Mutating an antibody Fv against an SRPBCC family protein

The target is an SRPBCC family protein from Roseobacteraceae: MTKTSASVSFATHIDAPLDAVRAAVHDPAWSNWIPFLKSDTCHGDTAGSARVCVMAHPDPQLDGYELRETIVENDRDTGRFGYAIKNPPFPVENLGGVVTTEQTDNGVLAIWTAHFDADPAVLEEIRPMMVQSYHAAFQGLESHANKA

The starting Fv, numbered sequentially along each chain, is: VH: DVQLQESGPSLVKPSQTLSLTCSVTGDFIFMNRQSWIRKFPGNRLEYMGFVFFNGKTGYNPSLKSRISITRDTSKNQYYLDLNSVTTEDTATYYCANGVLEYWGQGTLVTVSA VL: DIVLTQSPATLSVTPGNSVSLSCRASQSVKNYFHWYQQKSHESPRLLIKYASELDSGIPSRFSGSGSGTDFTLSINSVETEDFGMYFCQQFKSPLFTFGGGTKLEIK

The two are predicted to dock like this:
């Protein structure tokens, strides 16, 4: 079956200062706040820079998976951080994502959007995994941002 | 916390296919594995095989030509098919999650003429 | 395949005494190793995870030690509820394997 363009988004309000949230998001070392990353290696913090994020997992067949990424955009003033993953852990192609943050009356609105090409059946299988992963990551972001 | 429940026939005739269903409820487990295990009379456990979250499977070589593990992600159900059974396949069958932190209650399947 | 060899096959003990159960792996499994208890007509109950971590709700009289190829489950002051089968399991390889079990029975 031919893969088609797809996206998955998760949005939440983070109860933390915008500057603290953006300090965490715009530092490419996301293992500092994402609970399912155990380490990262960042070769710069601008568009074109490489990042390797190492996953943590209870199953050793999955633990230590290296997400090899390129930073696509990192604009703290507009609150946009974008990345592309060279070796997606799902049967998808052209996987990338964007995290945006914006101050609102209800806190910092954080939105994580993933973009990829996938078979429609694959999309429905991985959508809940992606949503739950982004939810867990933003919970970690809120906790991290409030420790400052 | 994940809850698992096995269901299917308790009696199967030799040469038939044994088909079981595992229904999974509770918390979502990130990048998960679902497994089938059986316990023979005499208390020997055998890991039969698994399916990963991405559909990849692995089967015990002793069962490789006879076993199939499939899933329906919309129902959160996992299926075991074991072809060409004999009386030696009489066992209690369990489904389990992850690195076997969560087990179903098990279902006894007897293979008898 | 990683073979797990449990010993003894049967262990008779008077309640109140302490025991140790052994499991040996044919090659290193690091700490990707669990201990289970299974009573008659029940599913396996996880006791010790990652060789030495007590699972939630398990009494502190249970403990696990070892890494690599040699693993021990210890029970201090065995209680009557502890009788049953004990299994070891490795999850280092893609296909998991179990030991043959140790039956803990009243002396």
């Amino acid at each position: 079956m031919t893969k088609t363009s797809a996206s998955v988004s998760f949005a939440t309000h983070i109860d933390a200062p915008l500057d603290a949230v953006r300090a965490a998001v715009h530092d490419p070392a996301w293992s500092n706040w994402i609970p399912f990353l155990k380490s990262d290696t960042c070769h710069g913090d601008t568009a074109g820079s490489a990042r390797v994020c190492v996953m943590a997992h209870p199953d050793p067949q999955l633990d230590g998976y290296e997400l090899r990424e390129t930073i696509v955009e990192n604009d703290r003033d507009t609150g946009r951080f974008g990345y592309a993953i060279k070796n997606p852990p799902f049967p998808v192609e052209n996987l990338g994502g964007v995290v945006t943050t914006e101050q609102t009356d209800n806190g910092v609105l954080a939105i994580w959007t993933a973009h990829f090409d996938a078979d429609p059946a694959v999309l429905e299988e991985i959508r809940p995994m992606m949503v739950q992963s982004y939810h867990a990551a933003f919970q970690g972001l809120e906790s991290h941002a409030n420790k400052a | 916390d994940v809850q698992l429940q096995e269901s299917g026939p308790s009696l199967v005739k030799p040469s038939q296919t044994l088909s079981l269903t595992c229904s999974v409820t509770g918390d979502f487990i990130f990048m998960n594995r679902q497994s089938w295990i059986r316990k023979f009379p005499g208390n020997r456990l055998e890991y039969m095989g698994f399916v990963f979250f991405n559909g990849k499977t692995g089967y015990n070589p002793s069962l490789k030509s006879r076993i199939s593990i499939t899933r329906d992600t919309s129902k959160n159900q996992y299926y075991l098919d074991l072809n060409s059974v004999t009386t030696e396949d009489t066992a209690t069958y369990y489904c389990a999650n992850g690195v076997l932190e969560y087990w179903g209650q098990g279902t006894l399947v007897t293979v008898s003429a | 395949d990683i073979v797990l060899t449990q010993s003894p096959a049967t262990l008779s003990v008077t309640p109140g005494n302490s025991v140790s159960l052994s499991c040996r792996a044919s090659q290193s499994v690091k700490n990707y190793f669990h201990w289970y208890q299974q009573k008659s007509h029940e599913s396996p109950r996880l006791l010790i995870k990652y060789a030495s971590e007590l699972d939630s709700g398990i009494p502190s009289r249970f403990s696990g030690s070892g890494s690599g190829t040699d693993f021990t489950l210890s029970i201090n002051s065995v209680e009557t509820e502890d009788f049953g089968m004990y299994f070891c399991q490795q999850f280092k390889s893609p296909l998991f394997t179990f030991g043959g079990g140790t039956k803990l029975e009243i002396k």

All structures and changes in binding described here are computed predictions, and none has been confirmed by measurement.

Round 1 combines VH F28Y, VH V99A and VL P94F. What they are predicted to do to binding is weaken it greatly. In the parent, the best design so far, VH Phe28 in CDR-H1 rests on target Met129 and Gln132, VH Val99 in CDR-H3 on target Asp59, and VL Pro94 in CDR-L3 on target Gln61. The mutant cannot be placed reliably, so no single mutation can be blamed.

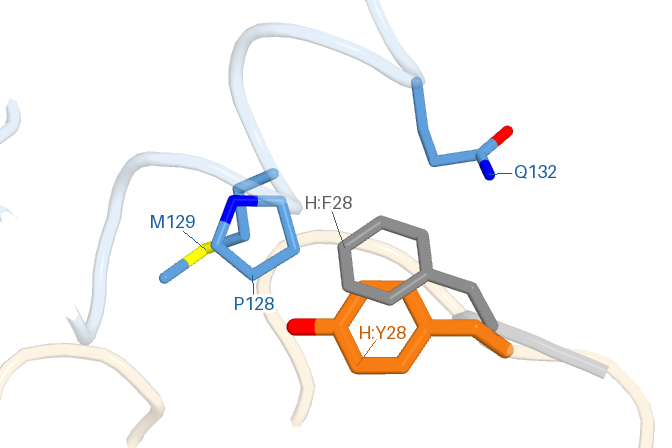
VH F28Y is overlaid on the parent's pose near target Pro128, Met129 and Gln132, with the old side chain gray, the new one orange and the target blue. In every panel, a dashed line is a polar contact in that particular model; the description keeps to bonds found in a majority of the models.

Round 2 makes VH F28W, F53V and V99A. For binding to the target, the set is predicted to be highly detrimental, and its pose is uncertain. VH Phe53 in CDR-H2 normally meets a hydrophobic patch of target Leu62, Phe90 and Met129. Valine may be too short to reach it, although the other mutations could also be responsible.

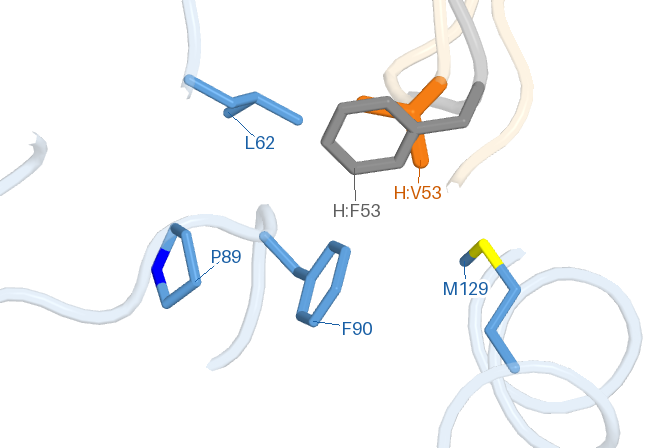
VH F53V is shown with target Leu62, Pro89, Phe90 and Met129.

Round 3 introduces VH F28Y, VH M31E and VL Y32D. As a result, predicted affinity decreases sharply, and no dependable pose emerges. In the parent, VH Met31 lies against target Met55, and VL Tyr32 in CDR-L1 against target Pro60. Carboxylates are costly to bury beside such nonpolar partners, which may contribute to the loss.

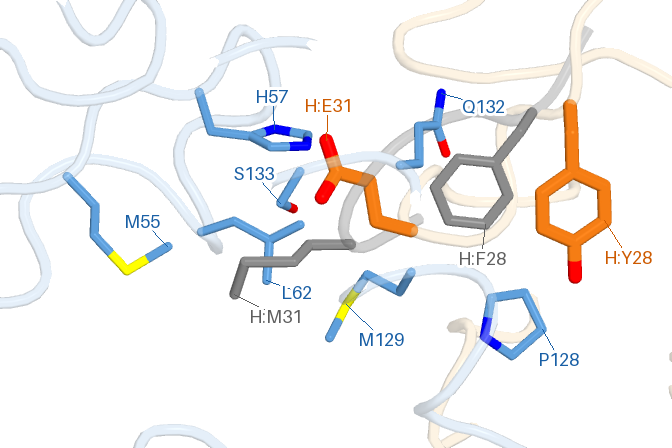
VH M31E and F28Y are shown with target residues including Met55, His57, Met129 and Gln132.

Carrying VH F30V and VL Y50N, the round 4 mutant is predicted to bind about as well as the parent, which is retained. VH Val30 keeps the backbone hydrogen bond to target His57 but gives up the contact with target Met55. In CDR-L2, VL Asn50 loses the tyrosine's hydrogen bond to the backbone of target Pro58, and VH Phe53 also leaves target Leu62. These contacts seem dispensable at this stage.

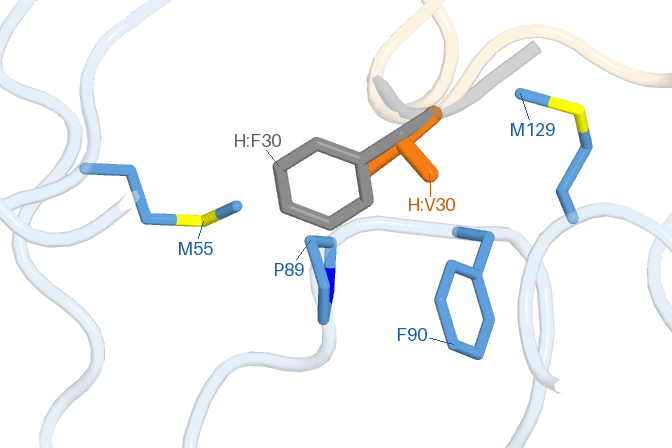
VH F30V is shown in the mutant's pose with target Met55, Pro89, Phe90 and Met129.

In round 5, the mutant with VH M31H and VL Y32W looks like a step backward in predicted binding. VL Trp32 still covers target Pro60, but VH His31 holds neither the methionine's contact with target Met55 nor its backbone hydrogen bond to target His57. VH Phe30 also loses target Met55, and VH Phe52 loses target Gln61. Histidine may be too polar here, though its effect is not isolated.

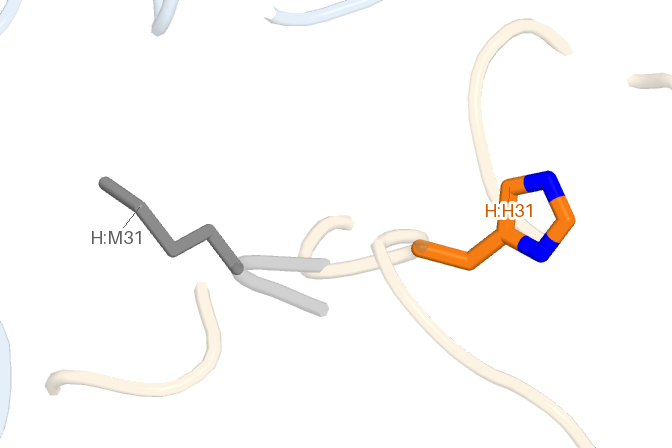
VH M31H is shown in the mutant's pose, with no target residue near enough to draw.

Round 6 combines VH F30Y, VH R33Y and VL P94I. Their predicted effect is to weaken binding severely, leaving the pose unresolved. VH Arg33 in CDR-H1 forms a salt bridge with target Asp59 in the parent, and neutral tyrosine cannot replace that charge. This is a plausible cause, but only one of several.

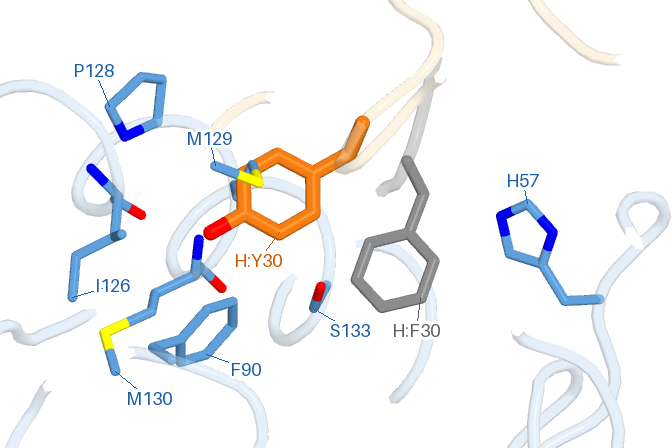
VH F30Y is overlaid on the parent's pose among target residues including His57, Phe90, Pro128 and Met129.

Round 7 makes VH F28I, VH F53Y and VL F96W. For binding, the combination is predicted to be beneficial, and it becomes the parent. VH Ile28 sits on target Pro128 and Met129, where phenylalanine met Met129 and Gln132. VH Tyr53 keeps target Phe90 and trades its other hydrophobic contacts for a hydrogen bond to the backbone of target Pro89.

In CDR-L3, where VL Phe96 had no lasting contact, tryptophan lies against target Asp59 and hydrogen-bonds to target Gln61, as its ring NH allows. VH Arg33 also bonds to that glutamine, while VH Phe52 and VL Pro94 lose touch with it. The new polar contacts may explain the gain, but the credit belongs to the set.

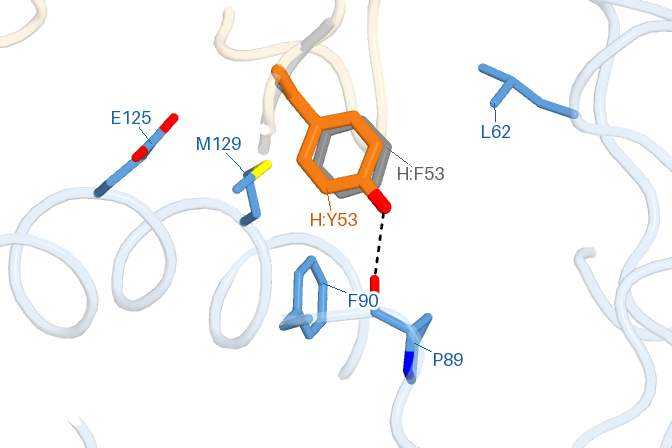
VH F53Y is shown with target Leu62, Pro89, Phe90, Glu125 and Met129.

Round 8 introduces VL Y32N and F91P. As a result, affinity is expected to decrease, and the parent stays. Both original rings lie against target Pro60. VL Pro91 keeps that contact and adds a backbone hydrogen bond to target Gln61, but VL Asn32 only grazes the target proline. Aromatic faces pair well with proline, so the lost cover may outweigh gains elsewhere, such as VH Val99 reaching target Pro58.

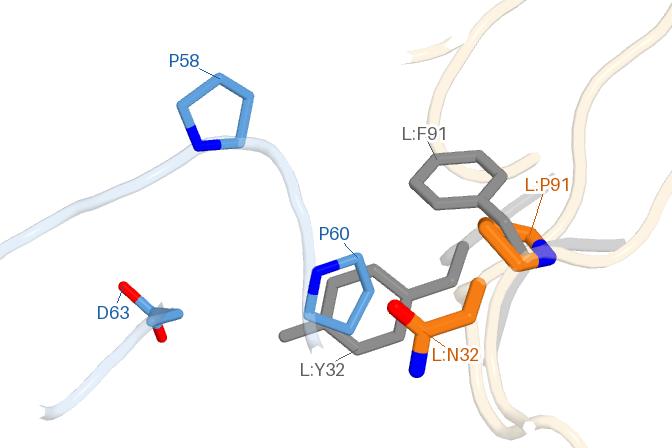
VL F91P and Y32N are shown with target Pro58, Pro60 and Asp63.

Carrying only VL Y32F, the round 9 mutant is predicted to be a much weaker binder than the parent, with no trustworthy pose. Phenylalanine retains the ring that meets target Pro60 and lacks just the hydroxyl. That group therefore appears to matter, although the parent's contacts do not reveal why.

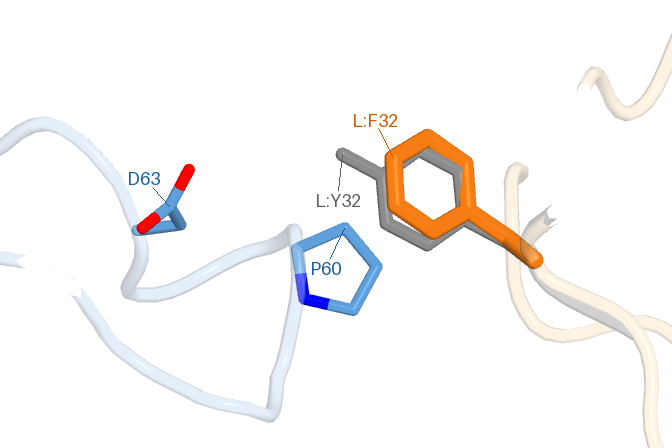
VL Y32F is overlaid on the parent's pose beside target Pro60 and Asp63.

In round 10, the VH I29N mutant looks like an improvement in predicted binding and becomes the parent. This CDR-H1 position is marginal in both designs: isoleucine brushes target Met129, and asparagine brushes target Gln132. Its neighbors change more. VH Phe30 leaves target Phe90 for Pro128 and Gln132 on the target's helix, gaining a backbone hydrogen bond to the latter, while VH Met31 leaves target Met55. The benefit is probably indirect, with asparagine letting the loop settle against the helix.

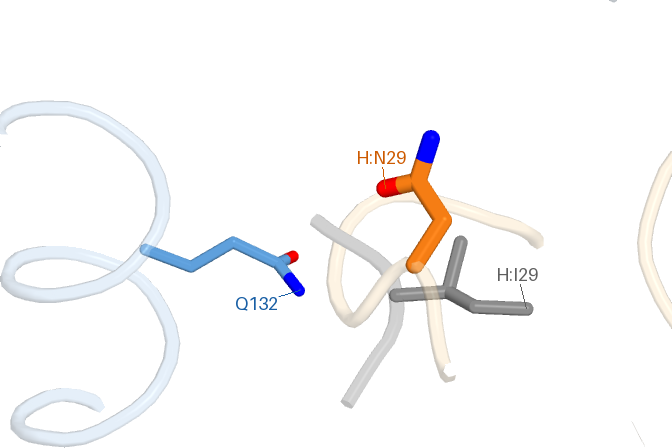
VH I29N is shown beside target Gln132.

Round 11 pairs VH I28Y with VH Y53F. What they do to binding, by prediction, is weaken it greatly. VH Phe53 still meets target Leu62 and Phe90, exchanging Met129 for Pro89. VH Tyr28, however, loses the backbone hydrogen bond that isoleucine now makes to target Gln132, and only skims that residue and Glu125. VH Phe30 loses its hold on target Pro128 and Gln132 and returns to Phe90, while VH Met31 regains target Met55. The rearrangement of round 10 is thus largely undone, perhaps by the bulk at VH position 28.

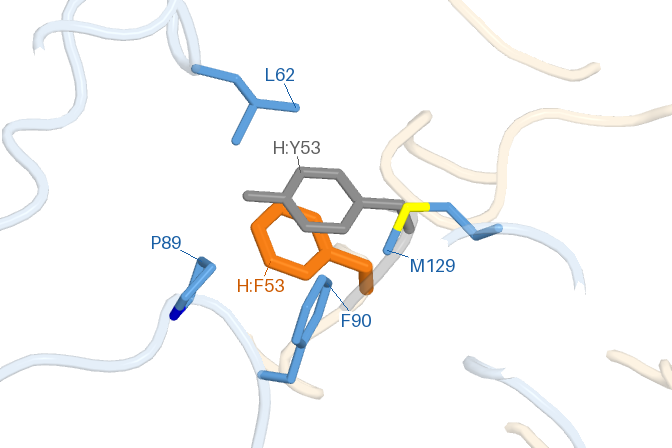
VH Y53F is shown with target Leu62, Pro89, Phe90 and Met129.

Round 12 makes VH F30Y and VL S93Y. For binding to the target, the pair is predicted to be beneficial and is carried forward. VH Tyr30 repeats the phenylalanine's contacts with target Pro128, Met129 and Gln132, and VL Tyr93, like serine, scarcely reaches target Gln61. The gains appear in the framework, where VH Thr73 adds a backbone hydrogen bond to target Glu125 and a contact with Pro128. The mutated residues' own contacts do not explain the result. VH F30Y also appeared in round 6, so a poor combination need not condemn each member.

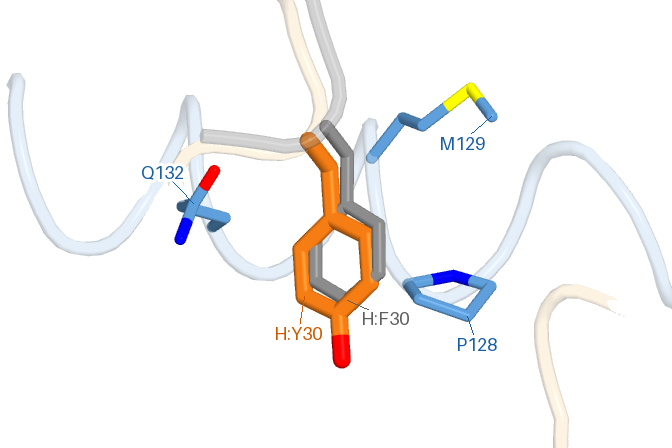
VH F30Y is shown with target Pro128, Met129 and Gln132.

Round 13 introduces VH M31F and VL F91L. As a result, predicted affinity increases, and this mutant is the new parent. VH Met31 had been left with only its backbone hydrogen bond to target His57. Phenylalanine keeps it and also reaches target Phe90, Met129 and Ser133, apparently filling a largely nonpolar space between loop and helix. VL Leu91 stays on target Pro60 and adds a backbone hydrogen bond to target Gln61. Either mutation may contribute.

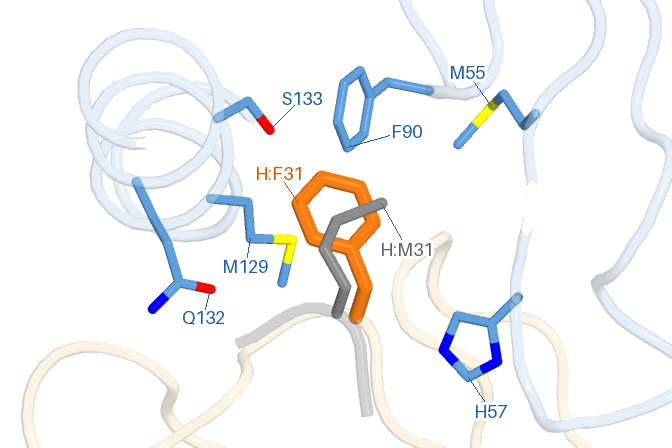
VH M31F is shown with target Met55, His57, Phe90, Met129, Gln132 and Ser133.

Carrying VH F31T and VL W96K, the round 14 mutant is expected to bind far more weakly than the parent, and it cannot be positioned with confidence. Threonine is probably too small to span target Phe90, Met129 and Ser133. Lysine could in principle pair with target Asp59, but it lacks the broad ring that VL Trp96 lays against that residue while bonding to target Gln61.

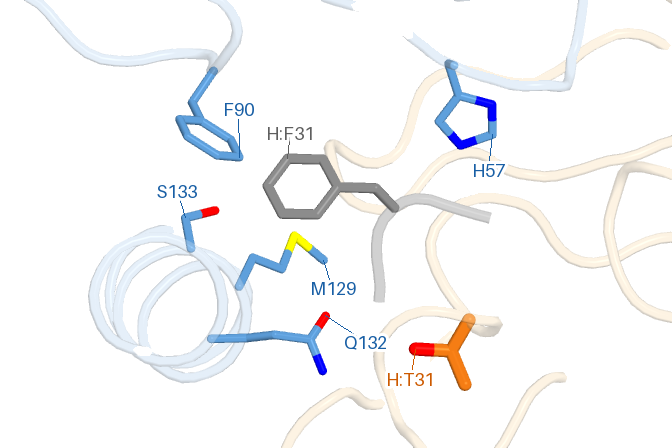
VH F31T is overlaid on the parent's pose with target His57, Phe90, Met129, Gln132 and Ser133.

In round 15, the mutant with VH Y30F and F52W looks like a long step backward in predicted binding, so the parent stands. In CDR-H2, VH Trp52 adds target Gln61 to the existing contact with Leu62, and VH Tyr53 regains its bond to the backbone of target Pro89. Yet VH Phe30 loses target Gln132, VH Phe31 loses target Ser133, and VH Thr73 loses its backbone bond to target Glu125. Phenylalanine at VH position 30 has reached Gln132 before, so the larger tryptophan may share in loosening the grip on the helix.

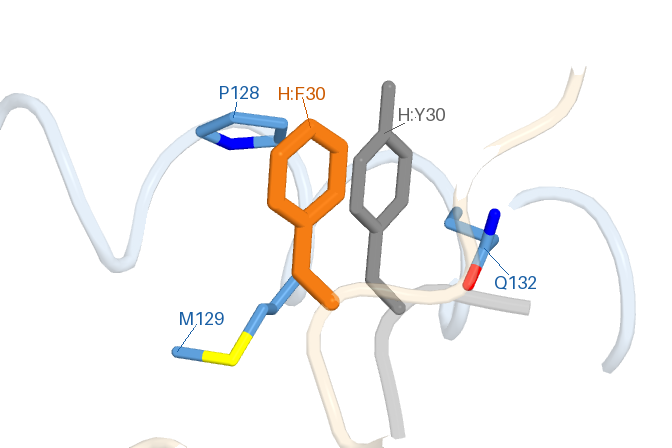
VH Y30F is shown with target Pro128, Met129 and Gln132.

The best design is that of round 13, which has a confidently modelled interface and is predicted to bind far better than the starting Fv. It carries VH F28I, I29N, F30Y, M31F and F53Y with VL F91L, S93Y and F96W.

Its sequence is: VH: DVQLQESGPSLVKPSQTLSLTCSVTGDINYFNRQSWIRKFPGNRLEYMGFVFYNGKTGYNPSLKSRISITRDTSKNQYYLDLNSVTTEDTATYYCANGVLEYWGQGTLVTVSA VL: DIVLTQSPATLSVTPGNSVSLSCRASQSVKNYFHWYQQKSHESPRLLIKYASELDSGIPSRFSGSGSGTDFTLSINSVETEDFGMYFCQQLKYPLWTFGGGTKLEIK

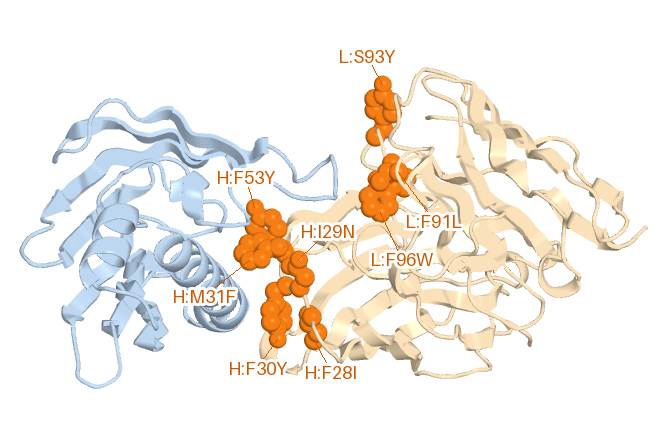
The final complex is shown with the target pale blue, the Fv pale orange and the side chains that differ from the start as orange spheres.

The predictions favor a binder that holds both the target's helix, from Glu125 to Ser133, and its loop from His57 to Leu62. At the helix, they favor isoleucine at VH 28, asparagine at VH 29 and tyrosine at VH 30, with backbone hydrogen bonds to target Gln132. The aromatic rings of VH Phe31 and Tyr53 cover target Phe90 and Met129, while framework VH Arg71 and Thr73 supply a salt bridge and hydrogen bonds to target Glu125.

At the loop, they favor the positive charge of VH Arg33 and the ring of VL Trp96 against target Asp59, with both hydrogen-bonding to target Gln61. Target Pro60 is best covered by VL Tyr32 and the nonpolar VL Leu91.

The clearest thing to avoid is replacing VL Tyr32, even with phenylalanine. On evidence from combinations only, the predictions also disfavor tyrosine or tryptophan at VH 28, polar or charged residues at VH 31, tryptophan at VH 52, a small side chain at VH 53, alanine at VH 99, and the loss of VH Arg33 or VL Trp96.